# Substitutions in a nanobody against a PIN domain nuclease

The target is a PIN domain nuclease from an Acidobacteriota bacterium.

Target sequence: MNLLLDTSPFLWYITGSVVLPERVVEAIRAPNNDVALSVVSLREILMKHRLGRLHLPEEPGIYIPQQRERHQIAPLGLHEGALTHLAKLPALHVDPFDRLLICQAIEHNLTIVTADQSIQRYPVKTFWAKAL

Starting nanobody, numbered sequentially along the chain: EVQLAESGGGLVEPGGSLRLSCAASGRTISGDLLGWGRQAPGKQRELVATIFSSGDTDYVDSVKGRFTISRDNAKNTVYLQMNSLKPEDTAVYYCNARRFEGNGKILKSWGQGTQVTVSS

Backbone model:
């Protein structure tokens, strides 16, 4: 699978949080999977940290790229090709970070790792835990 | 496109040492994540050592304290120093290079391998 991590799953993964289901951890670690983190998620992290809504051990502009590399997670840039999908998305929810992430997943044929059911309503592949 | 050429394999007694080298050509590998994998007869290939662009290293438990990965960016080369070798270290050893693409893909390259045999 070609996986694109949502912001929270990425943060849970690098901190070893028990909130992240073991099946999701296994998929991220699987040698046949490519895993990416969007620059959109980095921007969201920087914003939350600046607002005091996210605590990190180091400056996020240094810490996040280092943790991404250490965990073998590729960066995903944001280009015009992905942005053209934005005009075609249904008006289903308001989070601008999620809408950009969905556009990137469509453009690059990626599966979004997310528990967010709002994202699951879009015409995009998602992965979380298999149904119970 | 990168080409990876391993060398330094051979036959060694238990407790012995070998130094593997991997020369890269076709591009520089200074920005890559580099590693060594091995494939024992009848087993899947496994990564045993990784060196990150930061210089940090990571090892599987079976080789920690015995193997040391290093890189020389000026020579476009990665090394594996293997000490206190055991018969279970017998395998073909492969050099690995990983480069992040800006499109969320990871470009992965493997060398042809070098045989390491630890006699029993």
């Amino acid at each position: 699978m070609n996986l694109l991590l949502d912001t929270s799953p990425f943060l849970w993964y690098i901190t070893g949080s028990v909130v992240l289901p073991e099946r999701v951890v296994e998929a991220i670690r699987a040698p046949n999977n490519d895993v990416a983190l969007s620059v959109v998620s980095l921007r969201e992290i920087l914003m939350k940290h600046r607002l005091g809504r996210l605590h990190l051990p180091e400056e996020p502009g240094i810490y996040i790229p280092q943790q991404r590399e250490r965990h073998q997670i590729a960066p995903l840039g944001l280009h015009e090709g992905a942005l053209t999908h934005l005009a075609k998305l249904p008006a289903l929810h308001v989070d601008p970070f999620d809408r950009l992430l969905i556009c990137q997943a469509i453009e690059h044929n990626l599966t979004i790792v997310t528990a967010d059911q709002s994202i699951q309503r879009y015409p995009v592949k998602t992965f979380w835990a298999k149904a119970l | 496109e990168v080409q990876l050429a391993e060398s330094g394999g051979g036959l060694v007694e238990p407790g012995g040492s070998l130094r593997l080298s991997c020369a890269a050509s076709g591009r520089t590998i200074s920005g890559d994540l580099l590693g060594w994998g091995r494939q024992a007869p009848g087993k899947q290939r496994e990564l045993v050592a990784t060196i990150f662009s930061s210089g940090d290293t990571d090892y599987v438990d079976s080789v920690k304290g015995r193997f040391t990965i290093s890189r020389d960016n000026a020579k476009n080369t990665v090394y594996l120093q293997m000490n206190s070798l055991k018969p279970e270290d017998t395998a073909v050893y492969y050099c690995n290079a990983r480069r992040f693409e800006g499109n969320g893909k990871i470009l992965k390259s493997w060398g042809q391998g070098t045989q390491v045999t630890v006699s029993s």

All structures and binding outcomes here are computer predictions, not measurements.

1. I106T, in CDR3, ranks better than the starting nanobody. The isoleucine only grazes target D34, Q72 and A74, and the threonine stays in light contact with D34 and A74. No new bond accounts for the gain, though a smaller, polar side chain may sit more comfortably beside the aspartate. This design becomes the current lead.

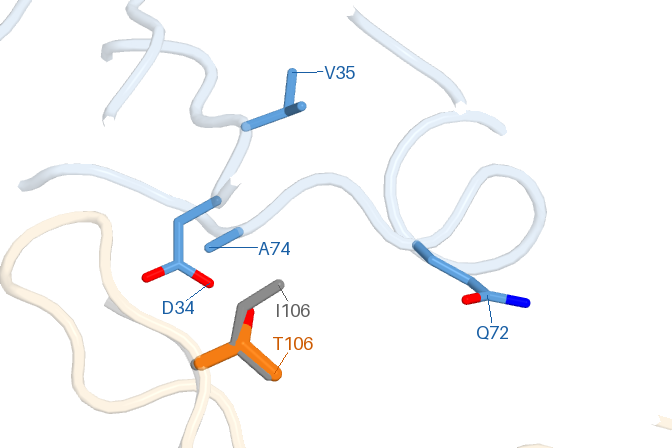
Close-up of I106T, with the old side chain in gray, the new one in orange, and target D34, V35, Q72 and A74 in blue. These views use one predicted model apiece and draw its polar contacts as dashes; the text counts only contacts that most of the models share.

2. K108M, further along CDR3, gives a predicted loss. The lysine forms a salt bridge with target D34 and a hydrogen bond to the backbone of target P31. Methionine can make neither and finds no lasting partner, which probably explains the result. Elsewhere, binder S53 gains a backbone hydrogen bond to target E69, while binder F100 loses its packing against target Q72. The lysine stays.

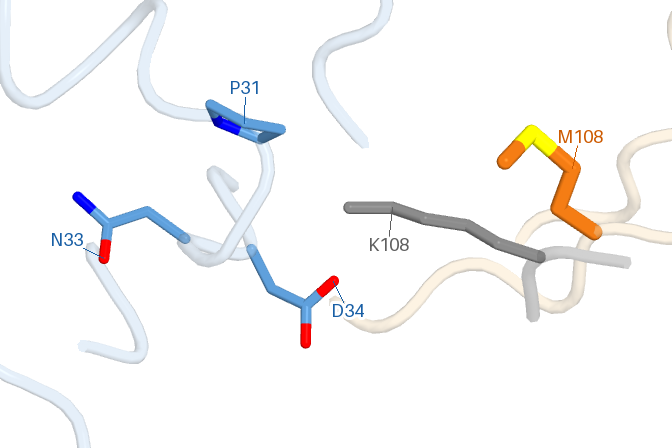
K108M beside target P31, N33 and D34.

3. With S54Y in CDR2, the design ranks better. Serine hardly reaches target E69, whereas the tyrosine lies against both Q66 and E69, plausibly using its ring to cover the aliphatic parts of these polar side chains. Next door, binder S53 gains a backbone hydrogen bond to E69. The improvement comes even though binder K108 lets go of target P31 and D34. The current lead is now I106T/S54Y.

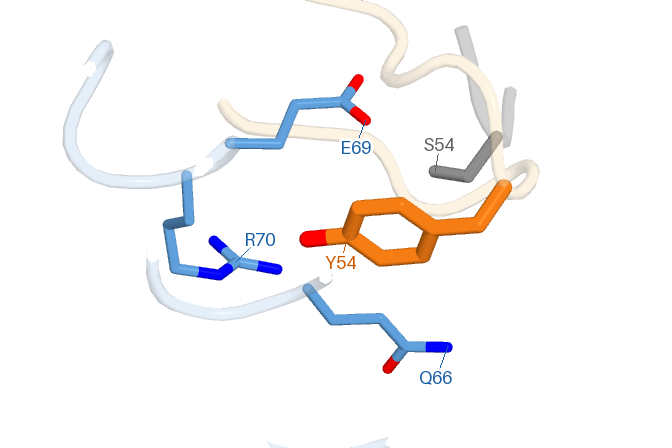
S54Y with target Q66, E69 and R70.

4. D56K/F100W, which alters both CDR2 and CDR3, ranks worse and is not kept. Binder D56 forms a salt bridge with target R70; the lysine gives that up and merely brushes target Q66. The tryptophan retains the phenylalanine's packing against target E69 and Q72 through P75, and adds a hydrogen bond to E69. Reversing the charge near an arginine looks the likelier cost, but neither substitution is tested alone.

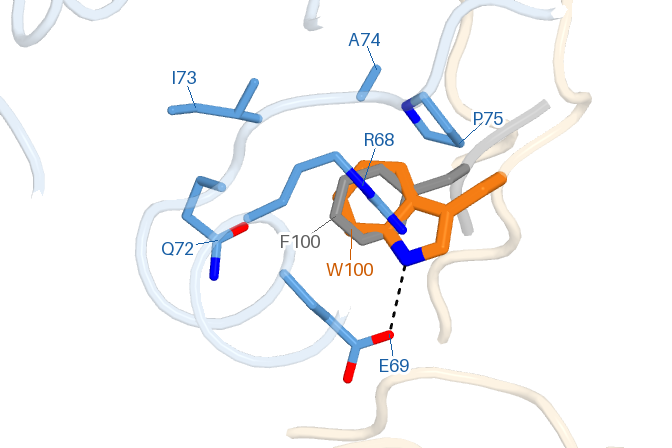
F100W among target R68, E69 and Q72 through P75.

5. K105R, in CDR3, leaves the ranking essentially unchanged. In the current lead the lysine pairs with target D34, while the arginine makes only a glancing contact with target A74. That salt bridge seems to contribute little, as is common for ion pairs that compete with water. K105 is retained.

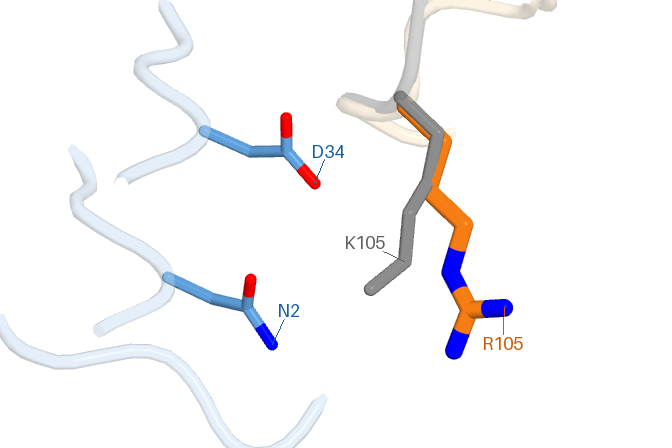
K105R near target N2 and D34.

6. K108R also comes out about level with the current lead. Here the lysine only skims target P31, and the arginine reaches target D34 to form a salt bridge. Gaining an ion pair with D34 thus appears to matter as little as losing one did in the previous design, and the substitution is not adopted.

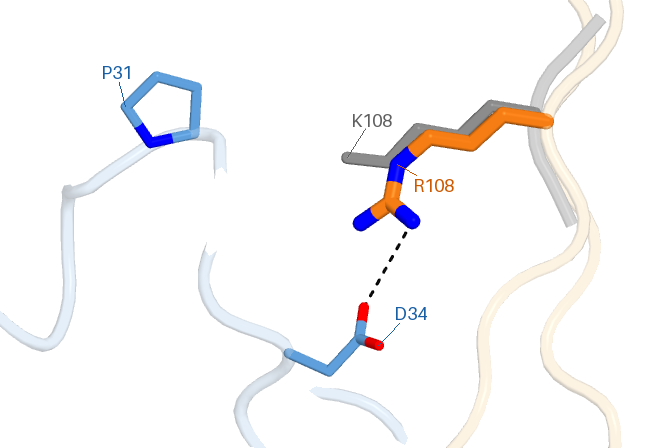
K108R with target P31 and D34.

7. A predicted loss follows from N103I, between the glycines at CDR3 positions 102 and 104. Both side chains make only slight contact with target P75 and L76, and binder D58 even gains a salt bridge to target R70, so the contacts do not explain the result. Asparagine tolerates turn conformations that a β-branched residue resists, so the cost may lie in the shape of the loop. N103 stays.

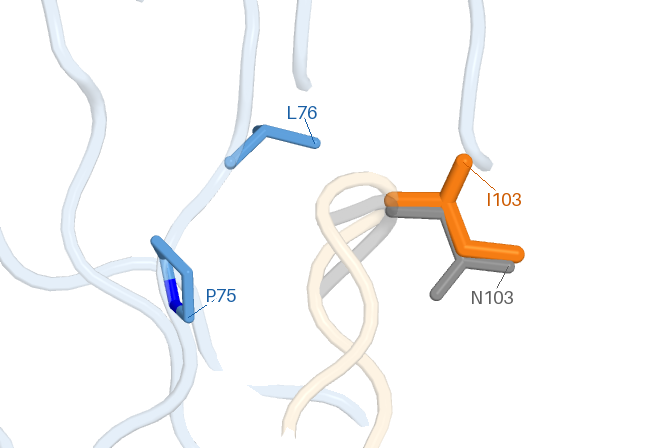
N103I next to target P75 and L76.

8. L33N/Y54S, a CDR1 substitution combined with a reversion in CDR2, ranks worse. Binder L33 rests against target E69 and Y54 against target Q66 and E69; afterwards the asparagine only grazes E69 and Q72, and the serine has no stable contact. The backbone hydrogen bonds from binder S53 to target E69 and from binder G102 to target G77 also go, although binder K108 picks up target D34 and the backbone of target P31 and N33. Thinner packing around E69 is a reasonable explanation, but it cannot be divided between the two substitutions. Both are dropped.

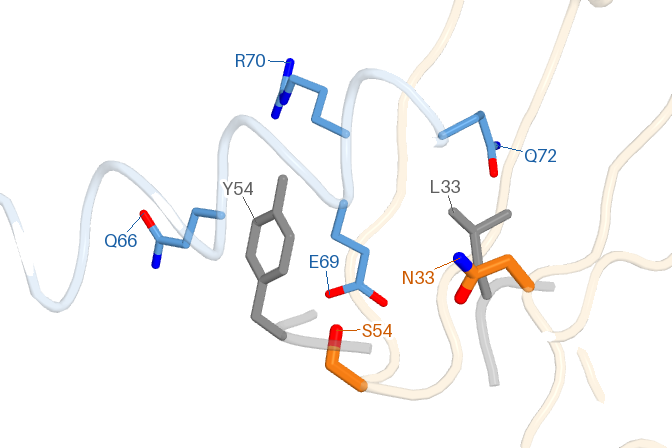
L33N/Y54S around target Q66, E69, R70 and Q72.

9. G104W, in CDR3, produces a large predicted loss. The glycine makes a main-chain hydrogen bond with the backbone of target P75. Tryptophan loses this bond and instead lies against target N2, D34, L76, H108 and L110. The added surface apparently cannot make up for the close backbone approach that glycine allows, and the current lead stands.

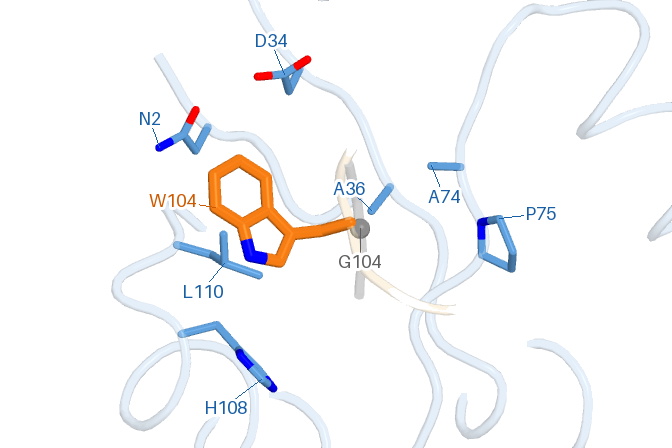
G104W with target N2, D34, P75, H108 and L110.

10. D58E, in CDR2, makes no appreciable difference to the ranking. The aspartate is only marginally in contact with target R70, and the longer glutamate forms a salt bridge with it. The cost of ordering a more flexible side chain may cancel the benefit. D58 remains in place.

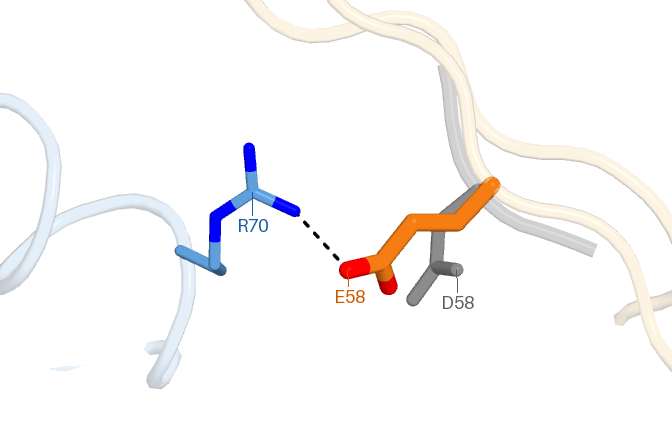
D58E beside target R70.

11. With S53D in CDR2, the design ranks far worse and is discarded. The serine hydrogen-bonds to target E69 through both its backbone and its side chain. The variant cannot be placed reliably on the target, so there are no new contacts to read. The natural inference is that replacing a hydroxyl donor with a carboxylate, directly beside a glutamate, turns attraction into repulsion.

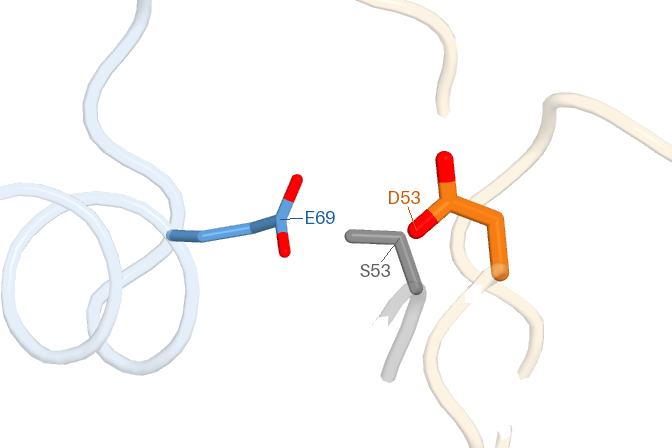
S53D and target E69.

12. G104V ranks far worse than the current lead. Valine packs against target D34, A36 and L110, but the backbone bond to target P75 disappears, as does the one between binder G102 and target G77. A new salt bridge from binder D58 to target R70 does not rescue the design. Even a side chain much smaller than tryptophan seems enough to disturb the backbone pairing, so the glycine stays.

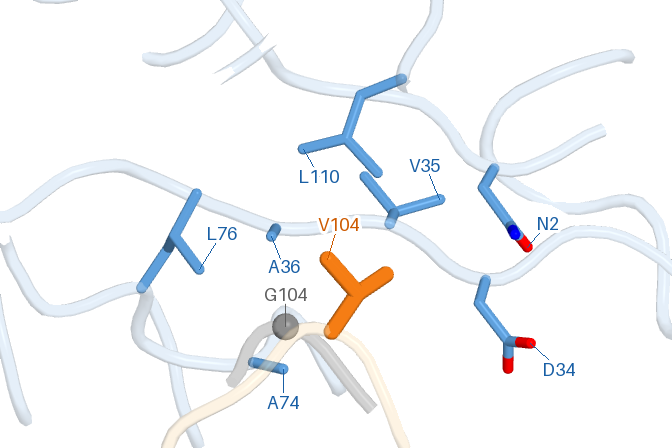
G104V among target D34, A36, A74, L76 and L110.

13. G104P brings another large predicted loss and is set aside. Proline contacts target L76 and L110, and the hydrogen bond with target P75 is again absent. Proline has no amide hydrogen and restricts the backbone, but tryptophan and valine lose the same bond, so the common problem is probably having a side chain here at all.

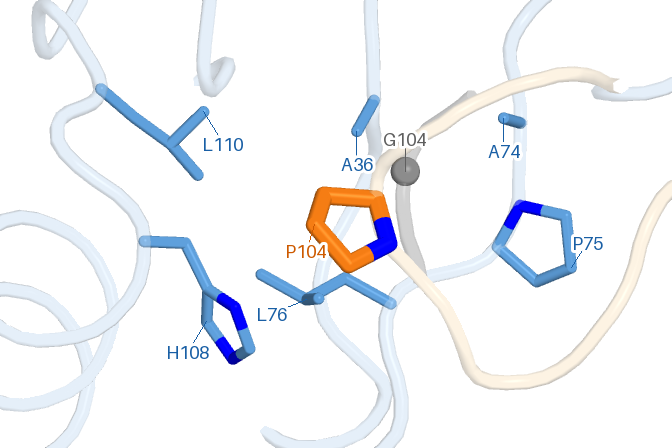
G104P near target A74, P75, L76 and L110.

14. The double substitution G104K/K105H ranks far worse. It replaces the glycine that bonds to target P75 and the lysine that pairs with target D34, and no trustworthy model of the complex results. The two effects cannot be separated, though the other substitutions at 104 make loss of the glycine the stronger suspect. Neither is carried forward.

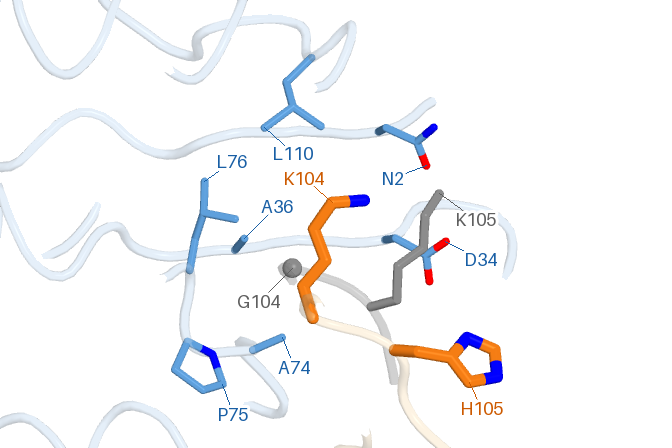
G104K/K105H with target D34, A74, P75 and L76.

15. L33N on its own gives a predicted loss. The asparagine still packs against target E69, as the leucine does, and adds a hydrogen bond to it, while binder K108 regains target P31 and D34. However, binder Y54 comes off target Q66, binder R98 loses its hydrogen bond to target Q72, and binder G104 loses its backbone bond to target P75. The hydrophobic leucine may help seat the neighboring loops in a way that asparagine cannot. L33 is kept.

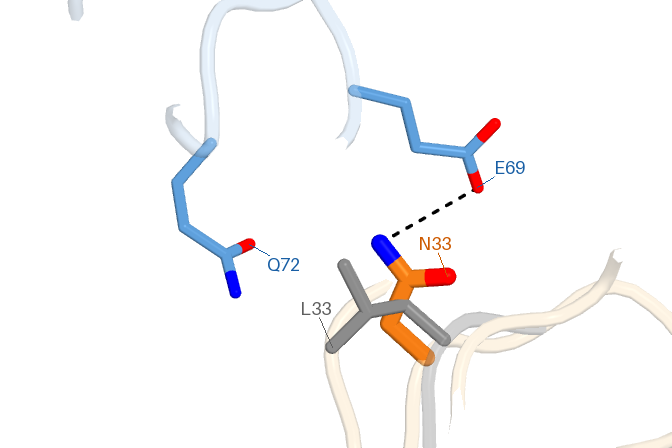
L33N beside target E69 and Q72.

16. R98T/K108R, on the two flanks of CDR3, ranks better. Target Q72 changes partners: the threonine makes no persistent contact, and R108 takes over the hydrogen bond from R98. Binder D58 also gains a salt bridge to target R70, while binder F100 no longer packs against target P75. K108R alone was neutral, so removing R98 may free Q72 for the new arginine, although R98T is not tested alone and could help in its own right. Both substitutions join the current lead.

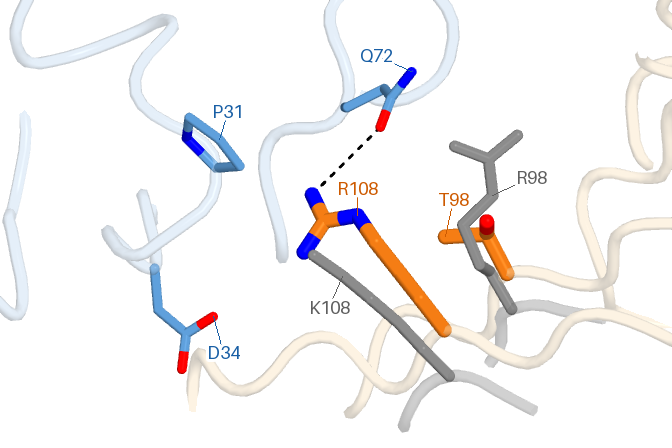
R98T/K108R with target P31, D34 and Q72.

17. Y54S/D58E, both in CDR2, results in a large predicted loss. The glutamate preserves the salt bridge with target R70, but the serine gives up the tyrosine's packing against target Q66 and E69, leaving only a faint contact with E69. Extra packing of binder L33 against target Q72 and binder F100 against target P75 does not compensate. Since D58E was neutral and S54Y a gain in earlier backgrounds, the missing ring is the probable cause. The current lead is unchanged.

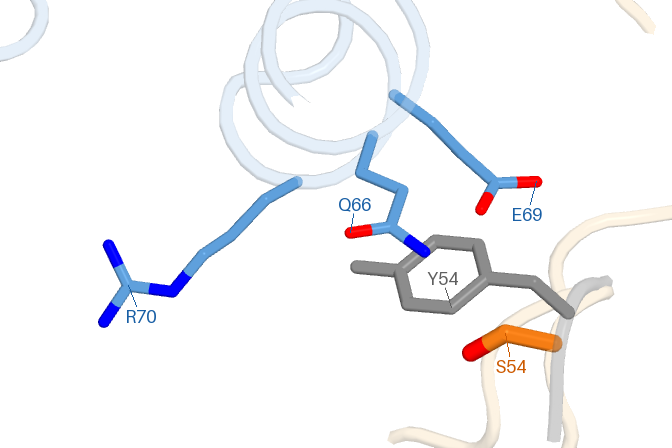
Y54S near target Q66, E69 and R70.

18. S53N/D56Y, also in CDR2, ranks far worse and is not kept. In the current lead, S53 hydrogen-bonds to target E69 and D56 now only brushes target R70. The variant has no dependable position on the target, so its contacts cannot tell us which substitution is responsible. Taken with S53D, the result is compatible with a site that fits serine and little larger, but the bulky tyrosine may contribute too.

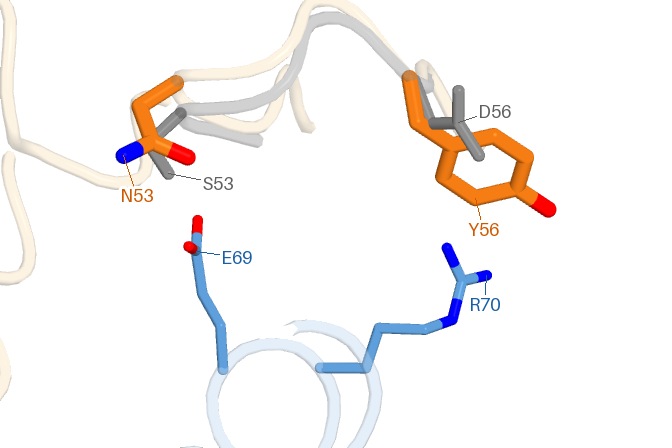
S53N/D56Y laid onto the earlier design's pose, with target E69 and R70.

The best design overall is design 16, which carries S54Y/R98T/I106T/K108R. It ranks far better than the starting nanobody, and its interface is predicted with confidence.

Final sequence: EVQLAESGGGLVEPGGSLRLSCAASGRTISGDLLGWGRQAPGKQRELVATIFSYGDTDYVDSVKGRFTISRDNAKNTVYLQMNSLKPEDTAVYYCNATRFEGNGKTLRSWGQGTQVTVSS

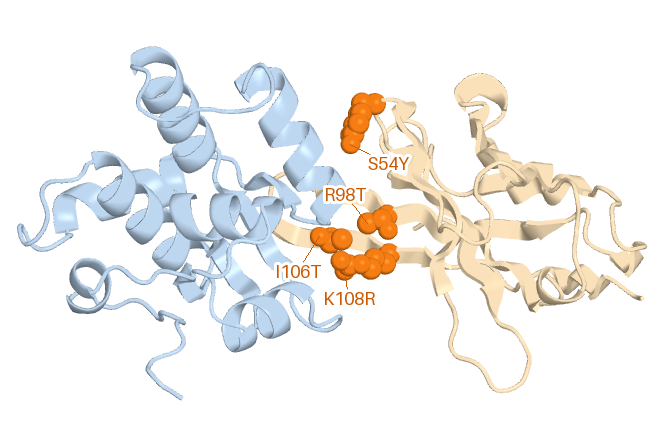
The whole final complex, with the target in pale blue, the binder in pale orange and the side chains that differ from the start as orange spheres.

Against this target, the predictions favor a binder that surrounds E69 on the target's helix and pairs its backbone with the nearby stretch from P75 to G77. At the helix, that means a hydrophobic leucine at binder position 33, a small hydrogen-bonding serine at 53, and a tyrosine at 54 to cover target Q66 and E69. Binder F52, never varied, lies against target E69 and R70, and F100 spans from E69 to Q72, I73 and A74. An acidic side chain at binder 56 or 58 supplies a partner for target R70.

In CDR3, the predictions favor keeping G102, N103 and G104, with the glycines bonding to the backbone of target G77 and P75. They prefer threonine to isoleucine at 106, and T98 together with R108, the arginine bonding to target Q72.

The changes to avoid are a side chain at binder 104, an acid at 53, asparagine at 33, isoleucine at 103 and loss of the ring at 54. Methionine in place of the basic residue at 108 also ranks worse. Simply adding a salt bridge brings no clear predicted gain, and extra packing does not appear to repay a lost backbone hydrogen bond.